# A nanobody interface with a bacterial GIY-YIG domain-containing protein

Sequence of the target, a bacterial GIY-YIG domain-containing protein: MNEAILYILYSPLHKAIKIGISDISGRRFASHRTKGWILIKYWHFFERDKARQVESIVLNTLRQRHGHFLDKADMPQNGYTETFDASKITRRALIRMVNKAIKES

Sequence of the starting nanobody: QVQLVESGGGLVQAGGSLRLSCAASRSTFSILLMGWYRQAPGKQRELVADIFSGGLTGYADSVKGRFTIARDNAKNTAYLQMNSLKPEDTAVYYCNAVFRRPGGLQLWGQGTQVTVSS

Predicted starting complex, target first:
Amino acid sequence: MNEAILYILYSPLHKAIKIGISDISGRRFASHRTKGWILIKYWHFFERDKARQVESIVLNTLRQRHGHFLDKADMPQNGYTETFDASKITRRALIRMVNKAIKES
Amino acid sequence: QVQLVESGGGLVQAGGSLRLSCAASRSTFSILLMGWYRQAPGKQRELVADIFSGGLTGYADSVKGRFTIARDNAKNTAYLQMNSLKPEDTAVYYCNAVFRRPGGLQLWGQGTQVTVSS
Repeated sequence: MNEAILYILYSPLHKAIKIGISDISGRRFASHRTKGWILIKYWHFFERDKARQVESIVLNTLRQRHGHFLDKADMPQNGYTETFDASKITRRALIRMVNKAIKES
Repeated sequence: QVQLVESGGGLVQAGGSLRLSCAASRSTFSILLMGWYRQAPGKQRELVADIFSGGLTGYADSVKGRFTIARDNAKNTAYLQMNSLKPEDTAVYYCNAVFRRPGGLQLWGQGTQVTVSS
């Protein structure tokens, strides 16, 4: 099955917020959770390609405005290019961006 | 309306054990992930353990080897066996469930106090 979840995570350690995609087995998501990332919100998609499309729209917007926040040394488990300074991007704003991207996709 | 019903907390001496349970009421949506977070006074809520419907588990480093999570998908229930308890495990433990639902549904239990006396 090609289902996916798109998720928003917060790291109290890094004061960072990130967006990502995992399949429903949860392996990618679990990797981040064991490093202290907290689930803020998620969206379930029956089609992974739709989740990727939504993520791409949101990431393109964020990267144009902010560049990524963490580097490889901060996140050896990868995903650091999808992280943003939580003092500059609120969880509410990111949730609104995702919801808007879903409606426009 | 879906609710999570938690049980099993309480007061225990260091070295003791407790077993937490979290049951979801009837739902048309299957549950992708169940687990526990905990929060001590003045601290951030942190993941303790979780388990996906397929059996993949995750544990905080501080509880590995002492805590075991399991779930019964037929009963929509998760269990957290907490062994070798320490005073630093004292916290309110919150059950969390993540549902297979477009638009998303994440629920939290009411919280269960666990107190470990020295």

The site combined a helical surface bearing Phe29 and Arg33, the adjacent loop around Ser25, and a strand that included Leu39 to His44. In the starting design, the nanobody's CDR3 ran along this strand, CDR2 met the loop and helix, and framework residues reached Arg33. Residues are numbered sequentially along each chain, not by an antibody scheme. All structures and effects on binding were computed from predicted models of the complex, and none was measured.

## The central contacts of CDR1 and CDR3

The first variant changed leucine 33 to proline in CDR1, and predicted binding was reduced. The leucine had rested against the target's Phe29, whereas the variant could not be placed reliably. Proline has less reach and constrains the backbone, either of which may have disturbed this hydrophobic contact.

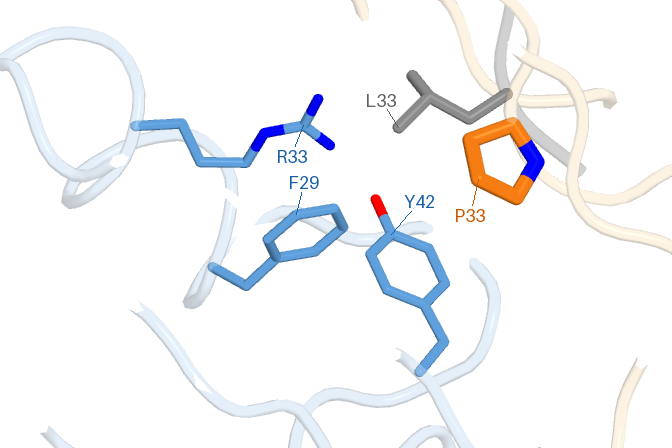
Leucine 33 to proline near target Phe29, Arg33 and Tyr42, with the old side chain gray, the new one orange and target residues blue. Throughout, dashed lines are the polar contacts of just the one model drawn; only those that persist from model to model count as bonds in the text.

Mutating arginine 100 to histidine in CDR3 was predicted to weaken binding. The arginine had formed a salt bridge with the target's Glu3 and lain against His44. Histidine, shorter and mostly neutral, probably could not replace that ion pair, though the model gave no dependable pose.

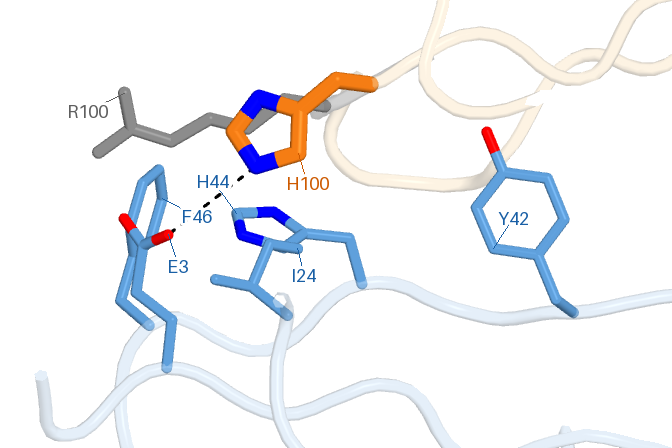
Arginine 100 to histidine near target Glu3, His44 and Phe46.

## CDR2 and its surroundings

With leucine 56 to arginine, predicted binding was essentially unchanged. The leucine had contacted the target's Gly26 and Arg27. The arginine gained a hydrogen bond to the Ser25 backbone but brought its positive charge close to Arg27, and the two effects may have cancelled.

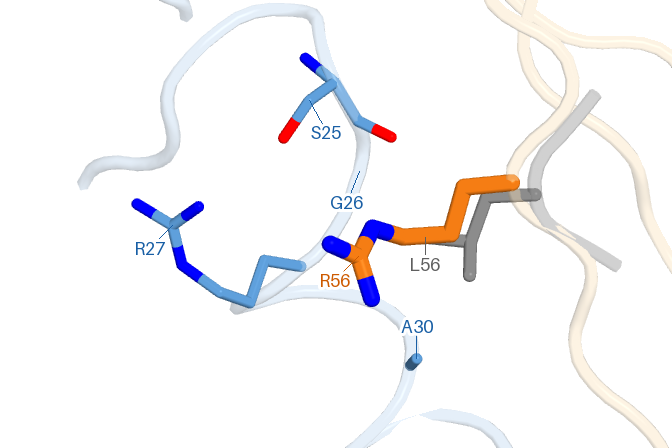
Leucine 56 to arginine beside target Ser25, Gly26 and Arg27.

Tyrosine 59 to phenylalanine was computed to be unfavorable. The tyrosine had only grazed the target's Thr34, and the phenylalanine made no steady contact. Elsewhere, the binder's Tyr37 lost its hydrogen bond to Arg33, Leu33 left Phe29, and Leu56 left Arg27. Local contacts did not explain why removing a hydroxyl had such distant effects.

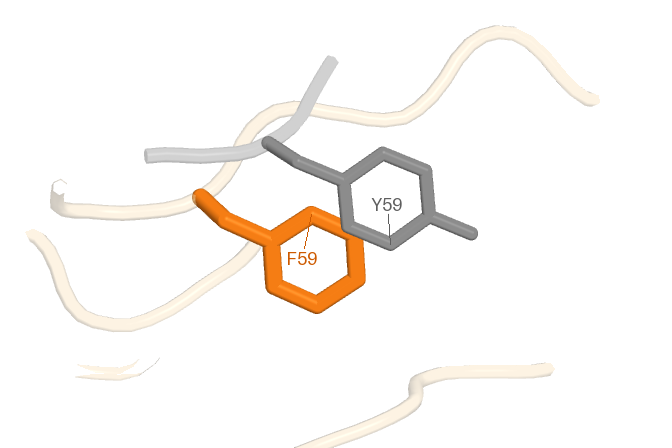
Tyrosine 59 to phenylalanine, with no target residue close enough to be drawn.

## CDR3 along the target strand

Changing phenylalanine 99 to lysine was expected to reduce affinity sharply. The phenylalanine had made a backbone hydrogen bond to the target's Tyr42, and the variant's placement was uncertain. Lysine has the same backbone groups, so the ring may have helped hold CDR3 in shape.

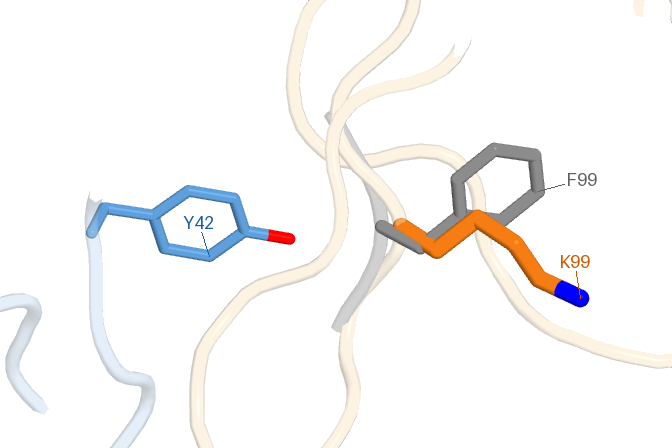
Phenylalanine 99 to lysine near target Tyr42, with the variant laid onto the earlier pose.

The next variant combined leucine 32 to phenylalanine, glycine 104 to serine and glutamine 106 to lysine, and was predicted to weaken binding. On the target, the leucine had contacted Ile24 and the glutamine Leu39, while the glycine had skirted Tyr42 and His44. No trustworthy pose emerged, and the loss could not be assigned to one mutation.

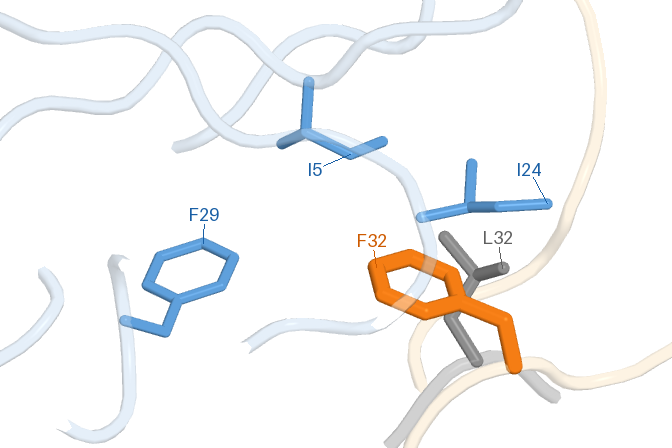
Leucine 32 to phenylalanine near target Ile5, Ile24 and Phe29.

Valine 98 to leucine, arginine 101 to alanine and glycine 103 to aspartate together greatly improved predicted binding. Where the valine had reached only the target's Tyr42, the longer leucine also met Phe29 and Leu39. Position 101 remained marginal to His44, while the aspartate replaced glycine's glancing contacts with a salt bridge and a backbone hydrogen bond to Lys41. Fuller hydrophobic packing and charge pairing plausibly outweighed the lost contacts of binder Leu33 with Phe29 and Pro102 with Phe46, although no mutation was tested alone. This variant became the running best.

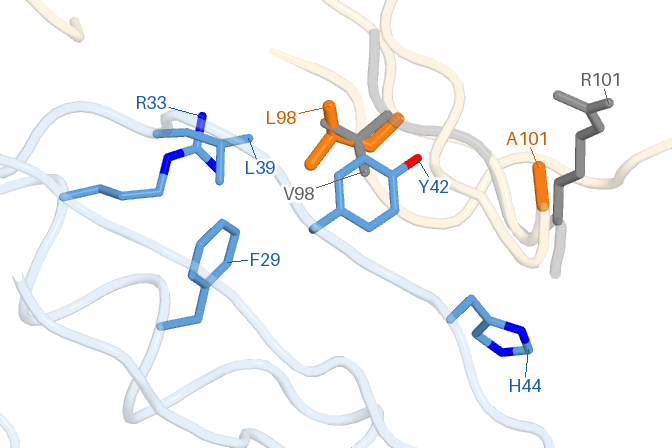
Valine 98 to leucine and arginine 101 to alanine, with target Phe29, Leu39, Tyr42 and His44.

## The target loop and the flanks of the site

Predicted binding was reduced by phenylalanine 52 to serine in CDR2. The ring had covered the target's Ser25, Gly26 and Phe29, but the serine reached only Ser25, and the binder's Leu56 lost Gly26 and Arg27. A broad side chain seemed necessary to span this surface.

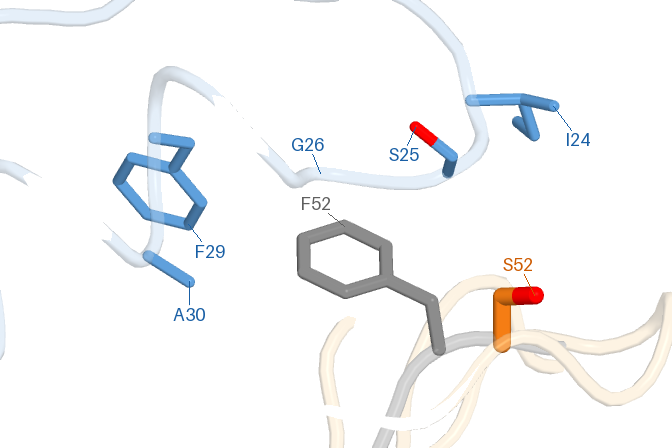
Phenylalanine 52 to serine near target Ser25, Gly26 and Phe29.

Combining leucine 33 to methionine, glycine 104 to tyrosine and leucine 105 to tyrosine was computed to be strongly unfavorable. Leu33 and Gly104 had made only light contacts, while Leu105 had hydrogen-bonded through its backbone to the target's Tyr42. The new rings may have crowded the strand, but the pose was too uncertain to single out a cause.

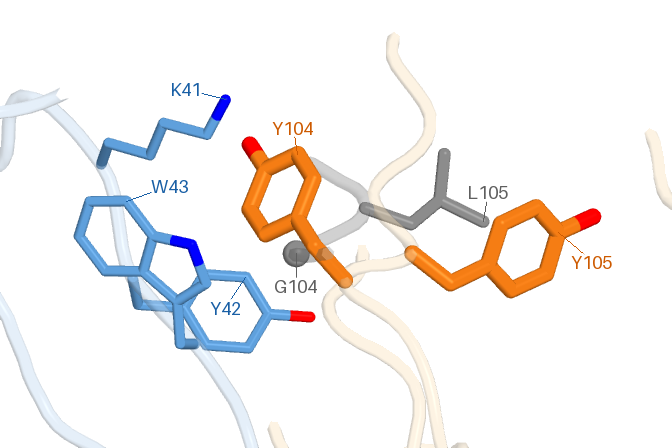
Glycine 104 to tyrosine and leucine 105 to tyrosine beside target Lys41, Tyr42 and Trp43.

Leucine 56 to asparagine was expected to enhance affinity. The leucine had lain across the target's Ser25, Gly26 and Arg27; the asparagine kept only Ser25, while the binder's Phe52 gained Ile24. A compact, neutral polar group may have suited this loop and let the neighboring ring settle. The mutation joined the running best.

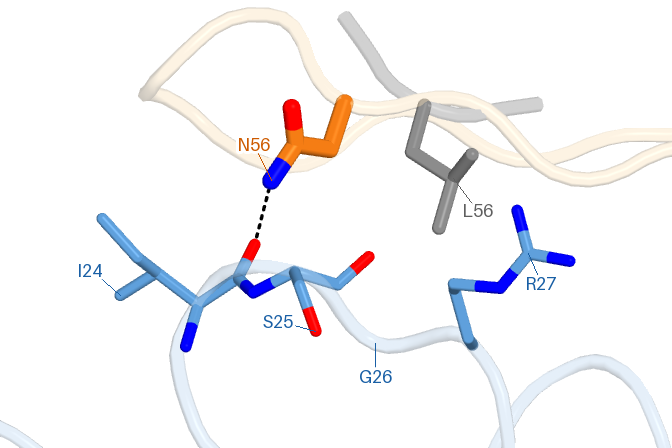
Leucine 56 to asparagine near target Ile24, Ser25, Gly26 and Arg27.

## The Phe29 patch and the strand near His44

Leucine 33 to proline, repeated on this background, greatly reduced predicted binding. The leucine had regained the target's Phe29, but the proline met Tyr42 instead and the nanobody shifted. Binder Leu98 lost Phe29, Leu47 lost Thr34 and Asn56 lost Ser25, suggesting that position 33 helped set the whole orientation.

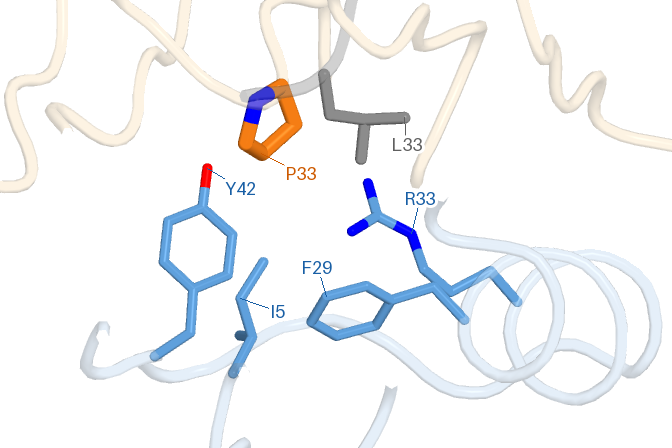
Leucine 33 to proline among target Phe29, Arg33 and Tyr42.

A variant carrying leucine 32 to alanine, asparagine 56 to arginine and leucine 105 to phenylalanine was predicted to weaken binding severely. Leu32 had been peripheral, Asn56 had contacted the target's Ser25, and Leu105 had bonded to Tyr42. The variant lacked a reliable pose. Arginine 56 had earlier been tolerated in place of leucine, so it could not simply be blamed.

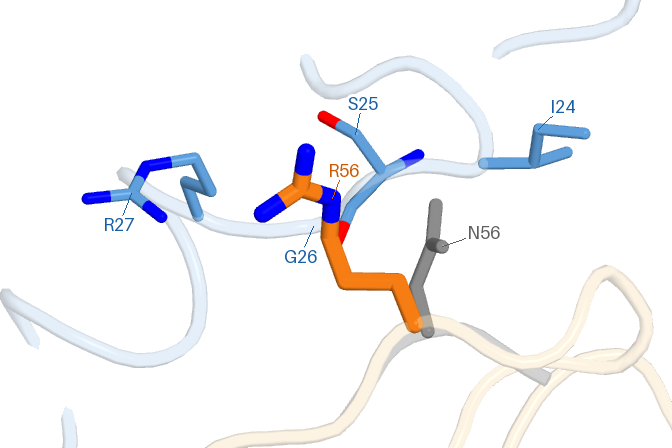
Asparagine 56 to arginine near target Ser25 and Arg27, with the variant laid onto the earlier pose.

Alanine 101 to tyrosine was computed to be highly unfavorable. Both residues merely brushed the target's His44, but binder Arg100 lost its packing against Glu3, and Leu47 lost Thr34. The ring may have disturbed CDR3, although these contacts did not fully explain so large an effect.

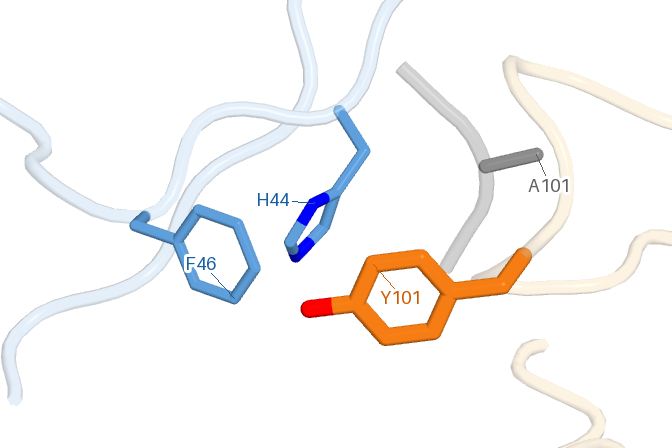
Alanine 101 to tyrosine near target His44 and Phe46.

Mutating arginine 100 to tyrosine was expected to reduce affinity greatly. The tyrosine kept the target's His44 and reached Ile24 but gave up the Glu3 salt bridge, while binder Phe52 lost Ile24 and Asn56 lost Ser25. As with histidine, an aromatic ring apparently could not replace the long, charged side chain.

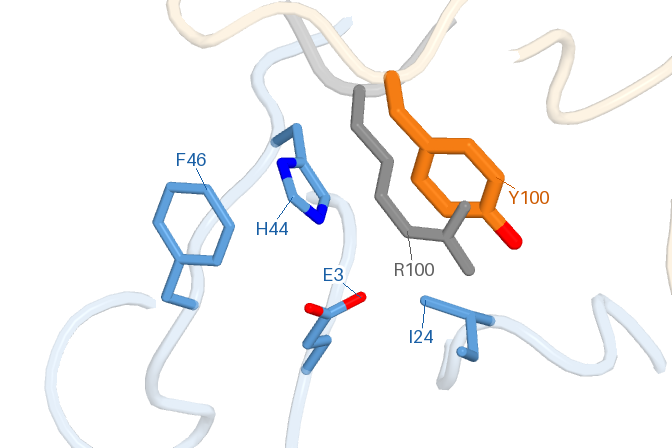
Arginine 100 to tyrosine near target Glu3, Ile24 and His44.

With tyrosine 59 to leucine, phenylalanine 99 to leucine and glycine 104 to alanine, predicted binding was reduced. Position 59 stayed marginal, Leu99 preserved the backbone bond to the target's Tyr42, and Ala104 pressed against that residue. Binder Ala101 gained a backbone hydrogen bond to His44 as Pro102 lost one, and Asp103 lost both its bonds to Lys41. That loss may have been decisive, though the responsible mutation was not isolated.

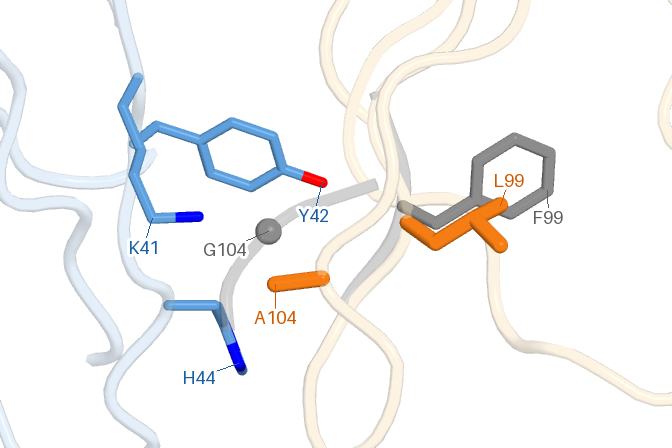
Phenylalanine 99 to leucine and glycine 104 to alanine along target Lys41, Tyr42 and His44.

Leucine 32 to arginine, leucine 33 to valine and phenylalanine 99 to leucine were together predicted to weaken binding markedly. Leu32 had lain loosely near the target's Glu3, Ile5 and His44, Leu33 against Phe29, and Phe99 along Tyr42. The model could not settle on a placement, leaving the individual contributions unresolved.

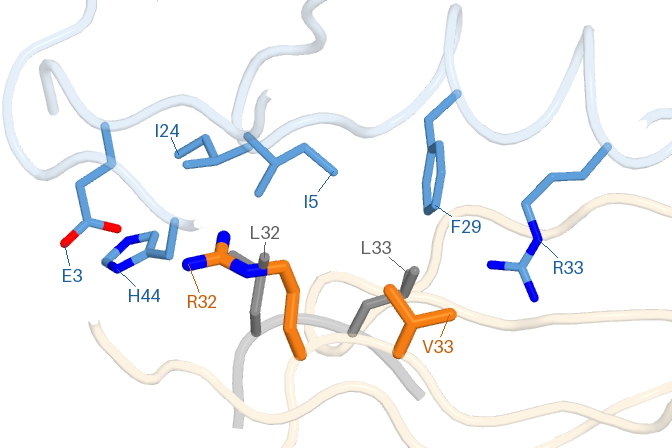
Leucine 32 to arginine and leucine 33 to valine near target Glu3, Ile5, Phe29 and His44.

## What the target wants from a binder

The best design carried leucine 56 to asparagine, valine 98 to leucine, arginine 101 to alanine and glycine 103 to aspartate. Its interface was modelled confidently, and predicted binding was greatly improved over the start.

Final sequence: QVQLVESGGGLVQAGGSLRLSCAASRSTFSILLMGWYRQAPGKQRELVADIFSGGNTGYADSVKGRFTIARDNAKNTAYLQMNSLKPEDTAVYYCNALFRAPDGLQLWGQGTQVTVSS

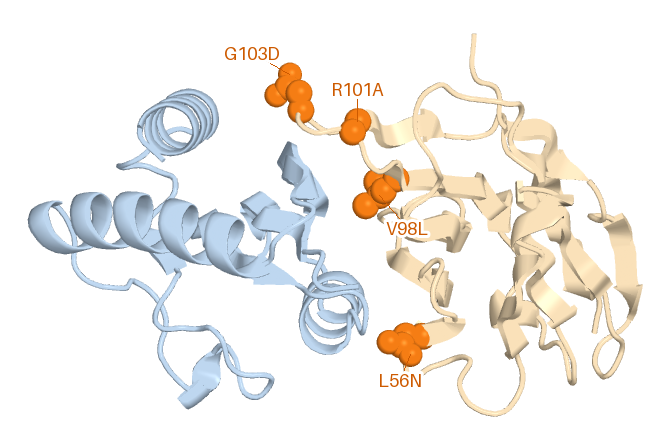
The final complex, with the target pale blue, the binder pale orange and side chains that differ from the start as orange spheres.

The predictions favored a CDR3 that followed the target strand, with backbone hydrogen bonds from binder positions 99 and 105 to Tyr42, 102 to His44, and 103 to Lys41. They favored leucines at 33 and 98 against the hydrophobic patch around Phe29, and an aromatic ring at 52 with a small polar residue at 56 against the Ser25 loop. Complementary charges surrounded these contacts: binder Arg100 paired with Glu3, Asp103 with Lys41, Asp61 with Lys35, and Asp50 with Arg33, which Tyr37 also engaged. The last three binder residues were never varied, and support for Leu98 and Asp103 came from a combined variant.

The predictions argued against proline at 33, serine at 52, phenylalanine at 59, lysine at 99, and aromatic replacements at 100 or 101. Every variant altering Leu32, Gly104 or Leu105 was also computed to be unfavorable, but always alongside other mutations, so those positions warrant caution rather than a firm rule.